# Substitutions in a minibinder against a bacterial dehydratase

Our target is a putative pterin-4-alpha-carbinolamine dehydratase from bacteria.

Target sequence: MNPTPALSDIEIQRSLGPLPGWSRKGDTITKSYHFATFPDGIAFIARVATVAEEQQHHPDVDIRYTKVTFALSTHDSGGITVKDFTLATAIETLAAE

Starting minibinder sequence: SSYIDFRKLIDFFREKIKERFDDEQQRLVEIVLQILGVEGKRLKSPEAIAEKFRQLIRQFGFSQEEVEELVKLFKEFLEQQ

Predicted starting complex, target first:
């Protein structure tokens, strides 16, 4: 079984271009989203959970009141892969709805 | 005709671009296509998927001429469906 290859630094930089507010922190990419209410943040996490399960790739999620932070990494590959960017793109799409 | 087989799309691009683009560009196109495979499931038409492809390719730093060439290939794939 071949894990998804880790992306190079240049590939990561290029892949962040379409993702405003996403940034790299070591072997993760991360973004915080802010909501008007706590229930709105929880509802957004639930929508992300559905997409993450469809992709079989899941984020670390932190919620503090109305601030939701996602952190994405591919443990089996020891870094950041296209799976992280595919999920981040889906999170952005959900946020724009 | 809104159905797109993204596995076939990726295979089509691999064959069409290996003589035209360097290895780094080929990998970037593949990254775009894998993202598109997930995003495209939520889009309602082949035209919307093609427009998303154009947007992503441009944002990955391809020249305007390269973007138009890659979009032309996407449209060629759709014609073969």
């Amino acid at each position: 079984m071949n894990p998804t290859p880790a992306l190079s630094d240049i590939e990561i930089q290029r892949s962040l271009g379409p993702l405003p507010g996403w940034s790299r922190k070591g072997d993760t990419i991360t973004k915080s989203y802010h909501f008007a209410t706590f229930p709105d943040g929880i509802a957004f996490i639930a929508r992300v959970a559905t997409v993450a399960e469809e992709q079989q790739h899941h984020p670390d999620v932190d919620i503090r009141y109305t601030k939701v932070t996602f952190a994405l990494s591919t443990h089996d590959s020891g870094g950041i892969t296209v799976k992280d960017f595919t999920l981040a793109t889906a999170i952005e799409t959900l946020a724009a709805e | 005709s809104s159905y797109i087989d993204f596995r076939k799309l990726i295979d089509f691009f691999r064959e069409k671009i290996k003589e035209r683009f360097d290895d780094e560009q080929q990998r970037l196109v593949e990254i775009v296509l894998q993202i598109l495979g997930v995003e495209g499931k939520r889009l309602k038409s082949p035209e919307a998927i093609a427009e998303k492809f154009r947007q992503l390719i441009r944002q990955f730093g391809f020249s305007q001429e390269e973007v138009e060439e890659l979009v032309k290939l996407f449209k060629e794939f759709l014609e073969q469906q």

Every structure and every change in binding we discuss comes from a computer prediction, and none has been measured.

## 1. Ile35 to Pro

We begin in the binder's second helix, changing Ile35, which rests against the target's Thr89, to Pro. This variant is predicted to bind more loosely than the parent sequence, our best design so far, so we keep Ile. No reliable pose emerges. Proline lacks the backbone NH that a helix uses for hydrogen bonding, so it probably distorts this one.

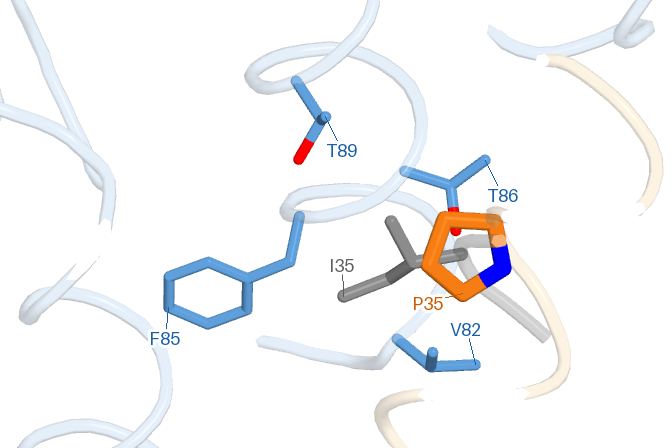
Ile35 to Pro is laid onto the parent's pose, with the old side chain gray, the new one orange, and target Val82, Phe85, Thr86 and Thr89 blue. In every panel, a dashed line is a polar contact in that particular model; the description keeps to bonds found in a majority of the models.

## 2. Ile35 to Met

Now take the same Ile35, beside target Thr89, to Met. The predicted effect on binding is highly favorable, and this becomes the parent sequence. Met35 keeps Thr89 and also reaches the target's loop residues Pro18 and Leu19, suggesting that a longer, flexible hydrophobic chain spans this patch better. Nearby, binder Glu24 and Arg27 settle against target Glu11, Glu24 despite their like charge. Binder Ile31 and Val38 lose contact with target Glu11 and Thr86, respectively.

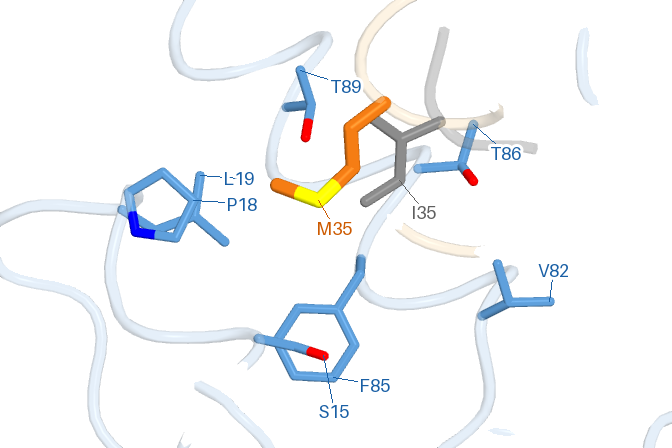
Ile35 to Met is shown among target Pro18, Leu19, Phe85 and Thr89.

## 3. Leu28 to Val

Binder Leu28, also in the second helix, lies against target Glu11 and Arg14. What we model here is Leu28 to Val, and it appears to impair binding severely. The binder's placement becomes uncertain. Valine is shorter and less comfortable in a helix, so it may fail to reach the carbon stems of those charged side chains.

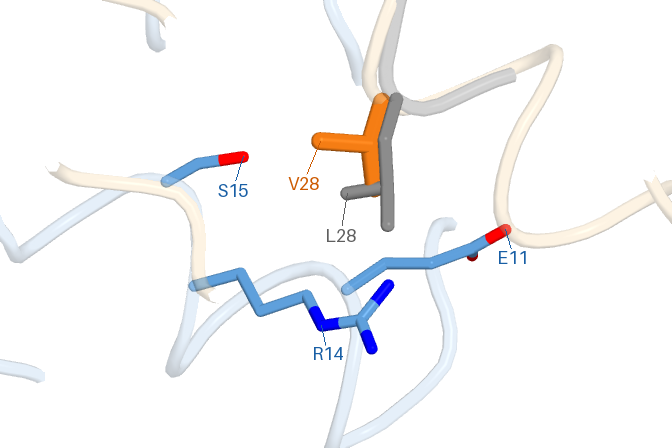
Leu28 to Val appears beside target Glu11, Arg14 and Ser15.

## 4. Arg27 to Lys

Next door, binder Arg27 leans on target Glu11 and forms a salt bridge with it. When introduced into this binder, Arg27 to Lys has little effect on predicted binding, and Arg stays. Lys27 still touches Glu11, but the salt bridge is gone, which suggests it is dispensable. Binder Val38 also regains target Thr86, while Met35 loses target Thr89.

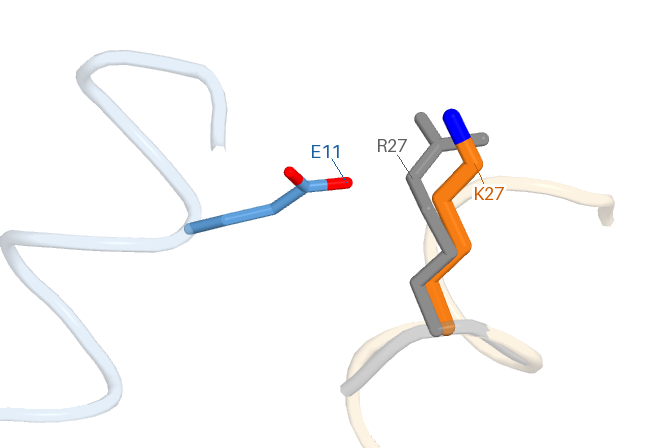
Arg27 to Lys is drawn with target Glu11.

## 5. Arg27 to Ser

What about Arg27 to Ser, which removes the positive charge facing target Glu11? Predicted binding is on par with the parent sequence, which we retain. Ser27 hydrogen bonds to Glu11, so a small polar residue seems sufficient. Binder Glu24 moves from Glu11 to target Ile10, perhaps easing repulsion, and again the binder's Val38 gains target Thr86 as its Met35 loses Thr89.

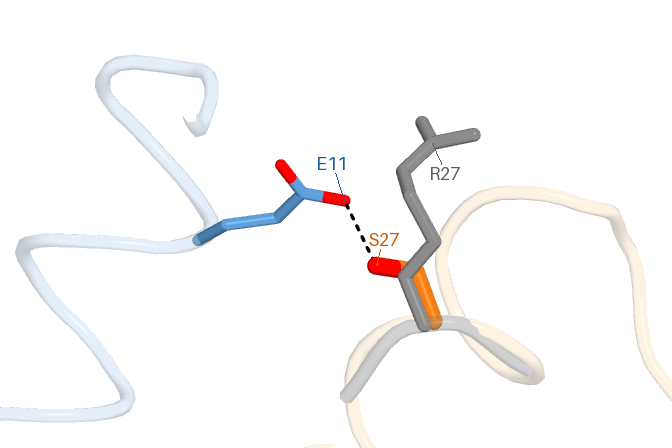
Arg27 to Ser is shown next to target Glu11.

## 6. Phe62 to Asn

Let's move to a binder loop, where Phe62 only grazes target Arg14, and substitute Asn. The prediction for binding is strongly unfavorable. Yet Asn62 gains a hydrogen bond to Arg14, so the contacts don't explain the loss. Possibly the large ring supports the binder's own structure in a way a small polar group cannot.

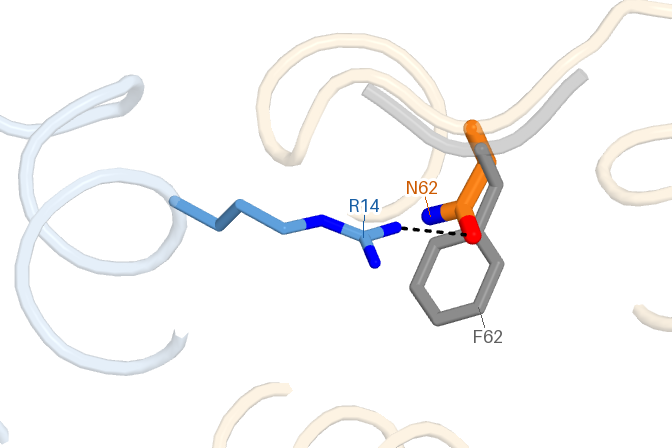
Phe62 to Asn appears with target Arg14.

## 7. Gln34 to Trp

Back in the second helix, binder Gln34 sits against target Val82. We model Gln34 to Trp, and it appears to leave binding about the same, so Gln remains. Trp34 meets the same valine and finds no new partner. There seems to be room for bulk here, but little reward for it.

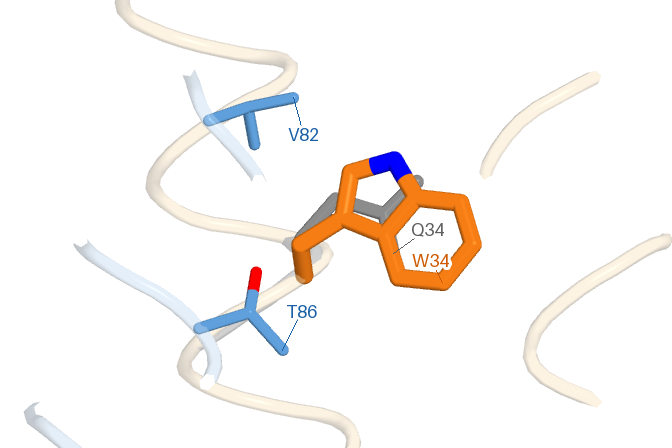
Gln34 to Trp is drawn near target Val82 and Thr86.

## 8. Leu28 to Glu

We return to binder Leu28, in contact with target Glu11 and Arg14. Introducing Glu here sharply impairs predicted binding. Binder Glu28 and Glu24 both form salt bridges with Arg14, and binder Gln34 picks up target Thr86. But leucine's packing is gone, and binder Phe60 loses its backbone hydrogen bond to Arg14 and its contact with target Pro18. Together with the valine result, this suggests that leucine's fit matters more than added charge pairing.

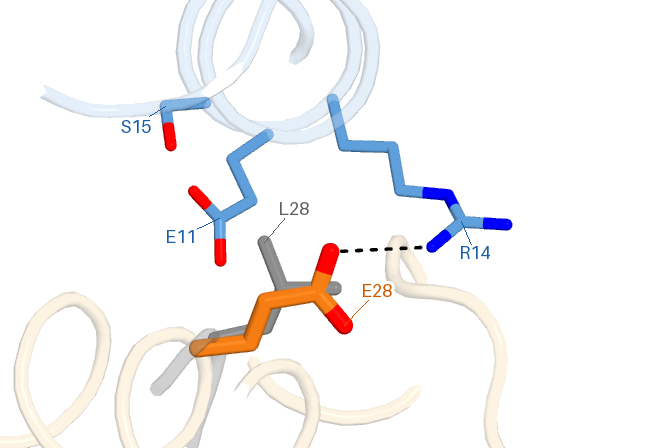
Leu28 to Glu is shown with target Glu11, Arg14 and Ser15.

## 9. Arg27 to Phe

Here we change binder Arg27, the salt bridge partner of target Glu11, to Phe. The variant is predicted to bind far more loosely than the parent sequence, and it has no dependable pose. Since Lys and Ser manage without the salt bridge, the likelier problem is a rigid, nonpolar ring beside a charged carboxylate.

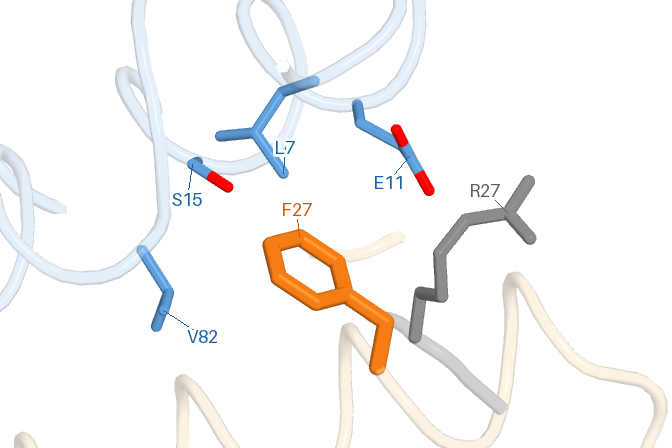
Arg27 to Phe appears among target Leu7, Glu11, Ser15 and Val82.

## 10. Phe62 to Trp

In the binder's loop, we take Phe62, with its faint contact to target Arg14, to Trp. The computed effect on binding is roughly neutral, and we keep Phe. Trp62 lies more fully against Arg14, without evident benefit. Compare that with Asn: having a large aromatic residue may matter more than touching the arginine.

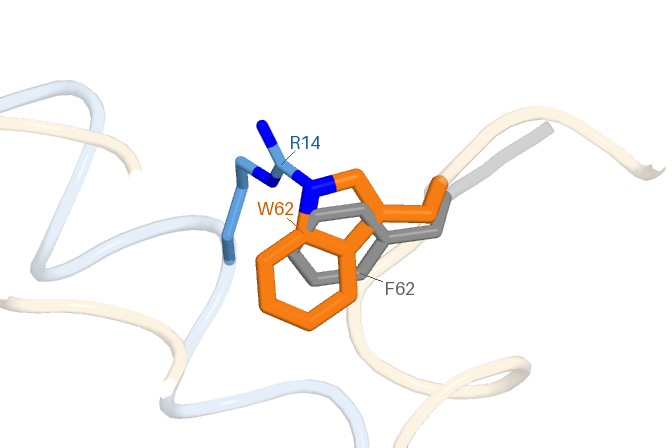
Phe62 to Trp is drawn beside target Arg14.

## 11. Ile31 to Trp

Binder Ile31, in the second helix, nestles against target Leu7 and Val82. The modeled substitution is Ile31 to Trp, and it appears to weaken binding greatly. We get no trustworthy arrangement of the two proteins. Those neighbors are hydrophobic, but the space between them is probably too small for an indole ring.

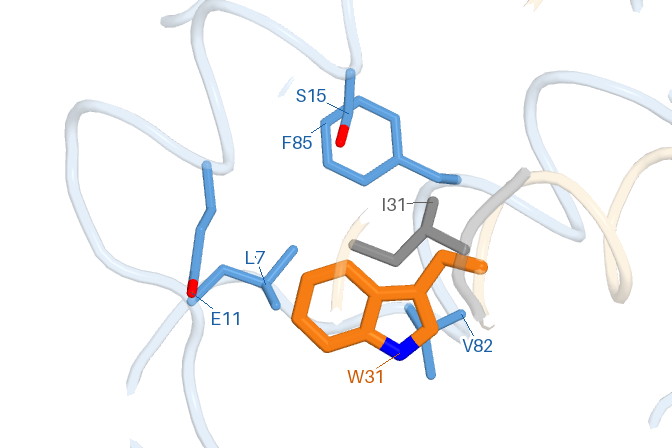
Ile31 to Trp is laid onto the parent's pose, near target Leu7, Val82 and Phe85.

## 12. Phe60 to Tyr

In the third helix, binder Phe60 covers target Arg14, Ser15 and Pro18 and makes a backbone hydrogen bond to Arg14. When we introduce Tyr, predicted binding falls steeply, and the binder can no longer be placed with confidence. Tyrosine adds only a hydroxyl, but in a snug site that group may clash, or be buried without a partner.

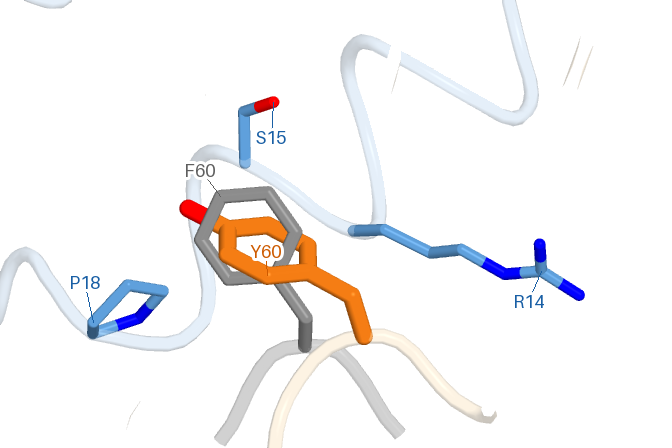
Phe60 to Tyr is shown against target Arg14, Ser15 and Pro18.

## 13. Met35 to Asn

Now we change binder Met35, which spans target Pro18, Leu19 and Thr89, to Asn. Binding is expected to be much looser than with the parent sequence, and the pose is unresolved. Asparagine is short, polar and a poor helix former, so it likely offers neither the reach nor the nonpolar surface of methionine.

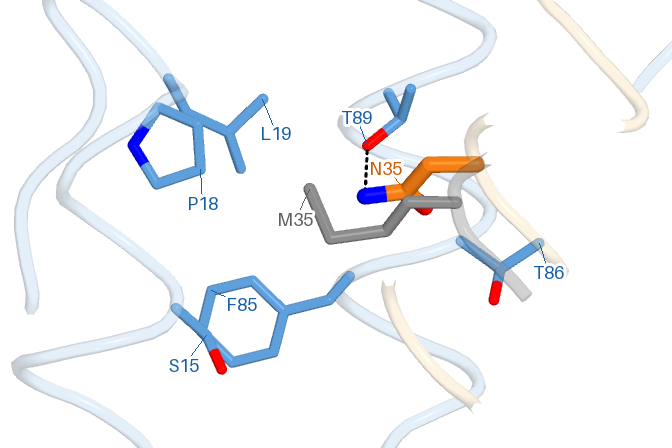
Met35 to Asn appears among target Pro18, Leu19, Phe85 and Thr89.

## 14. Gln59 to Met

Binder Gln59, in the third helix, touches target Pro18, and we replace it with Met. For predicted binding, this is very unfavorable. Without a credible pose, we have no contacts to explain why. The glutamine's amide may suit a partly exposed position, even though its target neighbor is nonpolar.

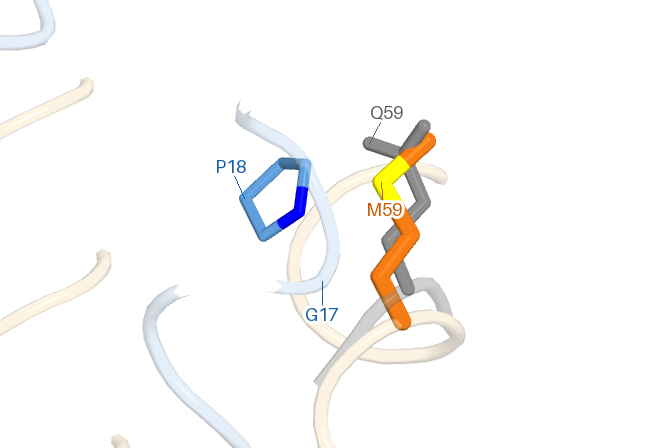
Gln59 to Met is drawn with target Gly17 and Pro18.

## 15. Phe62 to Glu

Consider again binder Phe62, which just brushes target Arg14. This time we model Phe62 to Glu, and binding appears to suffer badly. Glu62 does form a salt bridge with Arg14, so once more the contacts don't account for the result. With Asn and Glu both costly and Trp tolerated, the loop probably depends on a bulky aromatic group.

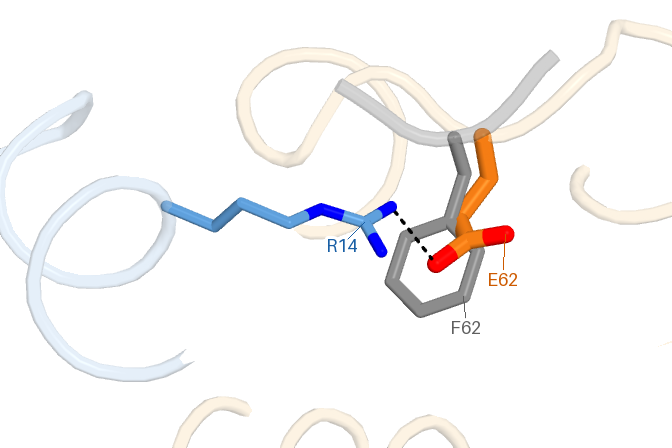
Phe62 to Glu is shown beside target Arg14.

## 16. Leu56 to Pro

Binder Leu56 rests on target Pro18 from the third helix. When introduced into this binder, Leu56 to Pro greatly reduces predicted binding, leaving no convincing pose. As at position 35, proline probably disrupts the helix, which here also presents Gln59 and Phe60 to the target.

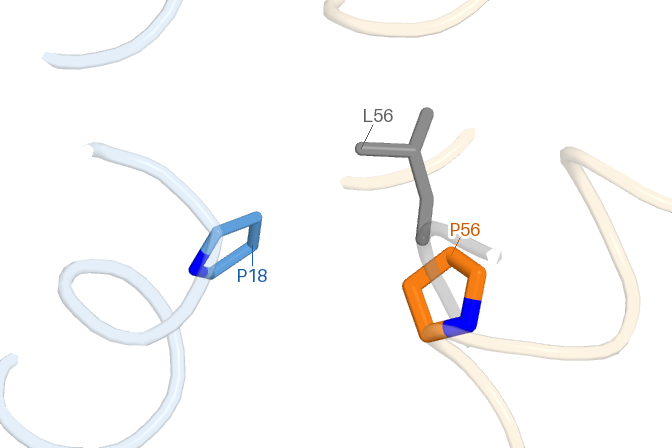
Leu56 to Pro appears next to target Pro18.

## 17. Ile31 to Val

We turn back to binder Ile31, against target Leu7 and Val82, and substitute Val. This variant is predicted to bind more tightly than the parent sequence, and we carry it forward. Val31 keeps both neighbors and adds target Phe85, while binder Glu24 gains a salt bridge to target Arg14. The smaller side chain may let the helix settle closer, which would also fit the result with Trp.

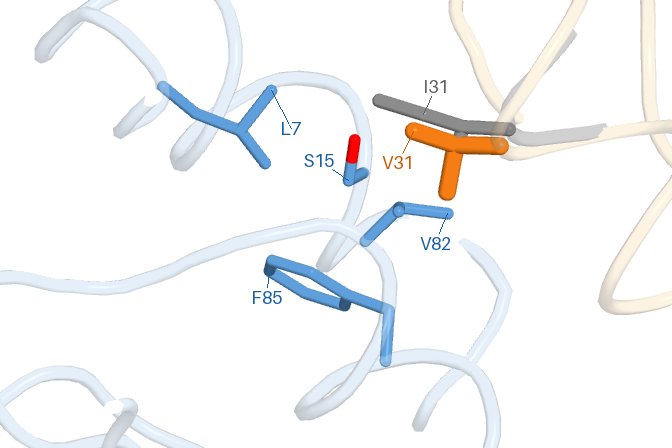
Ile31 to Val is drawn among target Leu7, Ser15, Val82 and Phe85.

## What this target wants

The best design overall combines Ile35 to Met with Ile31 to Val. Its modeled interface is confident, and its predicted binding is far better than that of the starting design.

Final sequence: SSYIDFRKLIDFFREKIKERFDDEQQRLVEVVLQMLGVEGKRLKSPEAIAEKFRQLIRQFGFSQEEVEELVKLFKEFLEQQ

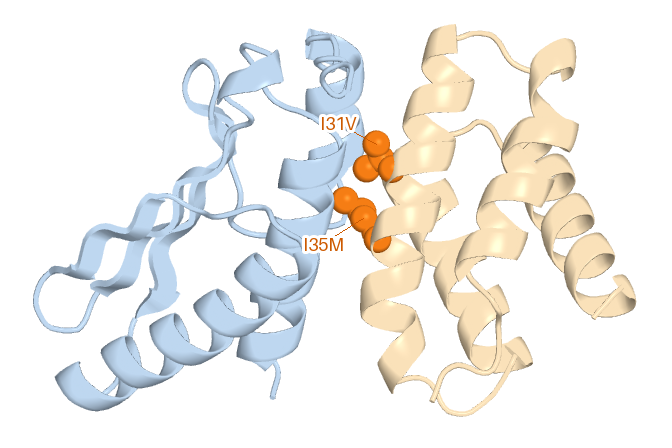
The whole final complex shows the target in pale blue and the binder in pale orange, with binder Val31 and Met35 as orange spheres.

So what do the predictions favor? Along the binder's second helix, they favor hydrophobic side chains of well-matched size. Leu28 lies against target Glu11 and Arg14, a compact Val31 meets target Leu7, Val82 and Phe85, and a long, flexible Met35 reaches target Pro18, Leu19, Phe85 and Thr89. In the third helix, they favor keeping Leu56, Gln59 and Phe60 around target Pro18, with an aromatic residue at loop position 62.

There is more freedom at binder position 27, which accepts polar Arg, Lys or Ser, and at 34, which accepts Gln or Trp. Binder Glu24 and Arg42 form salt bridges with target Arg14 and Glu97, and binder Val38 and Glu39 touch target Thr89, but no variant tests these positions directly.

The predictions argue against proline in the contact helices, large rings at 27 or 31, a shorter side chain at 28, a short polar one at 35, Met at 59 and an added hydroxyl at 60. They also argue against trading Leu28 or Phe62 for a polar partner to target Arg14: at both positions, they favor the hydrophobic residue over the new bond.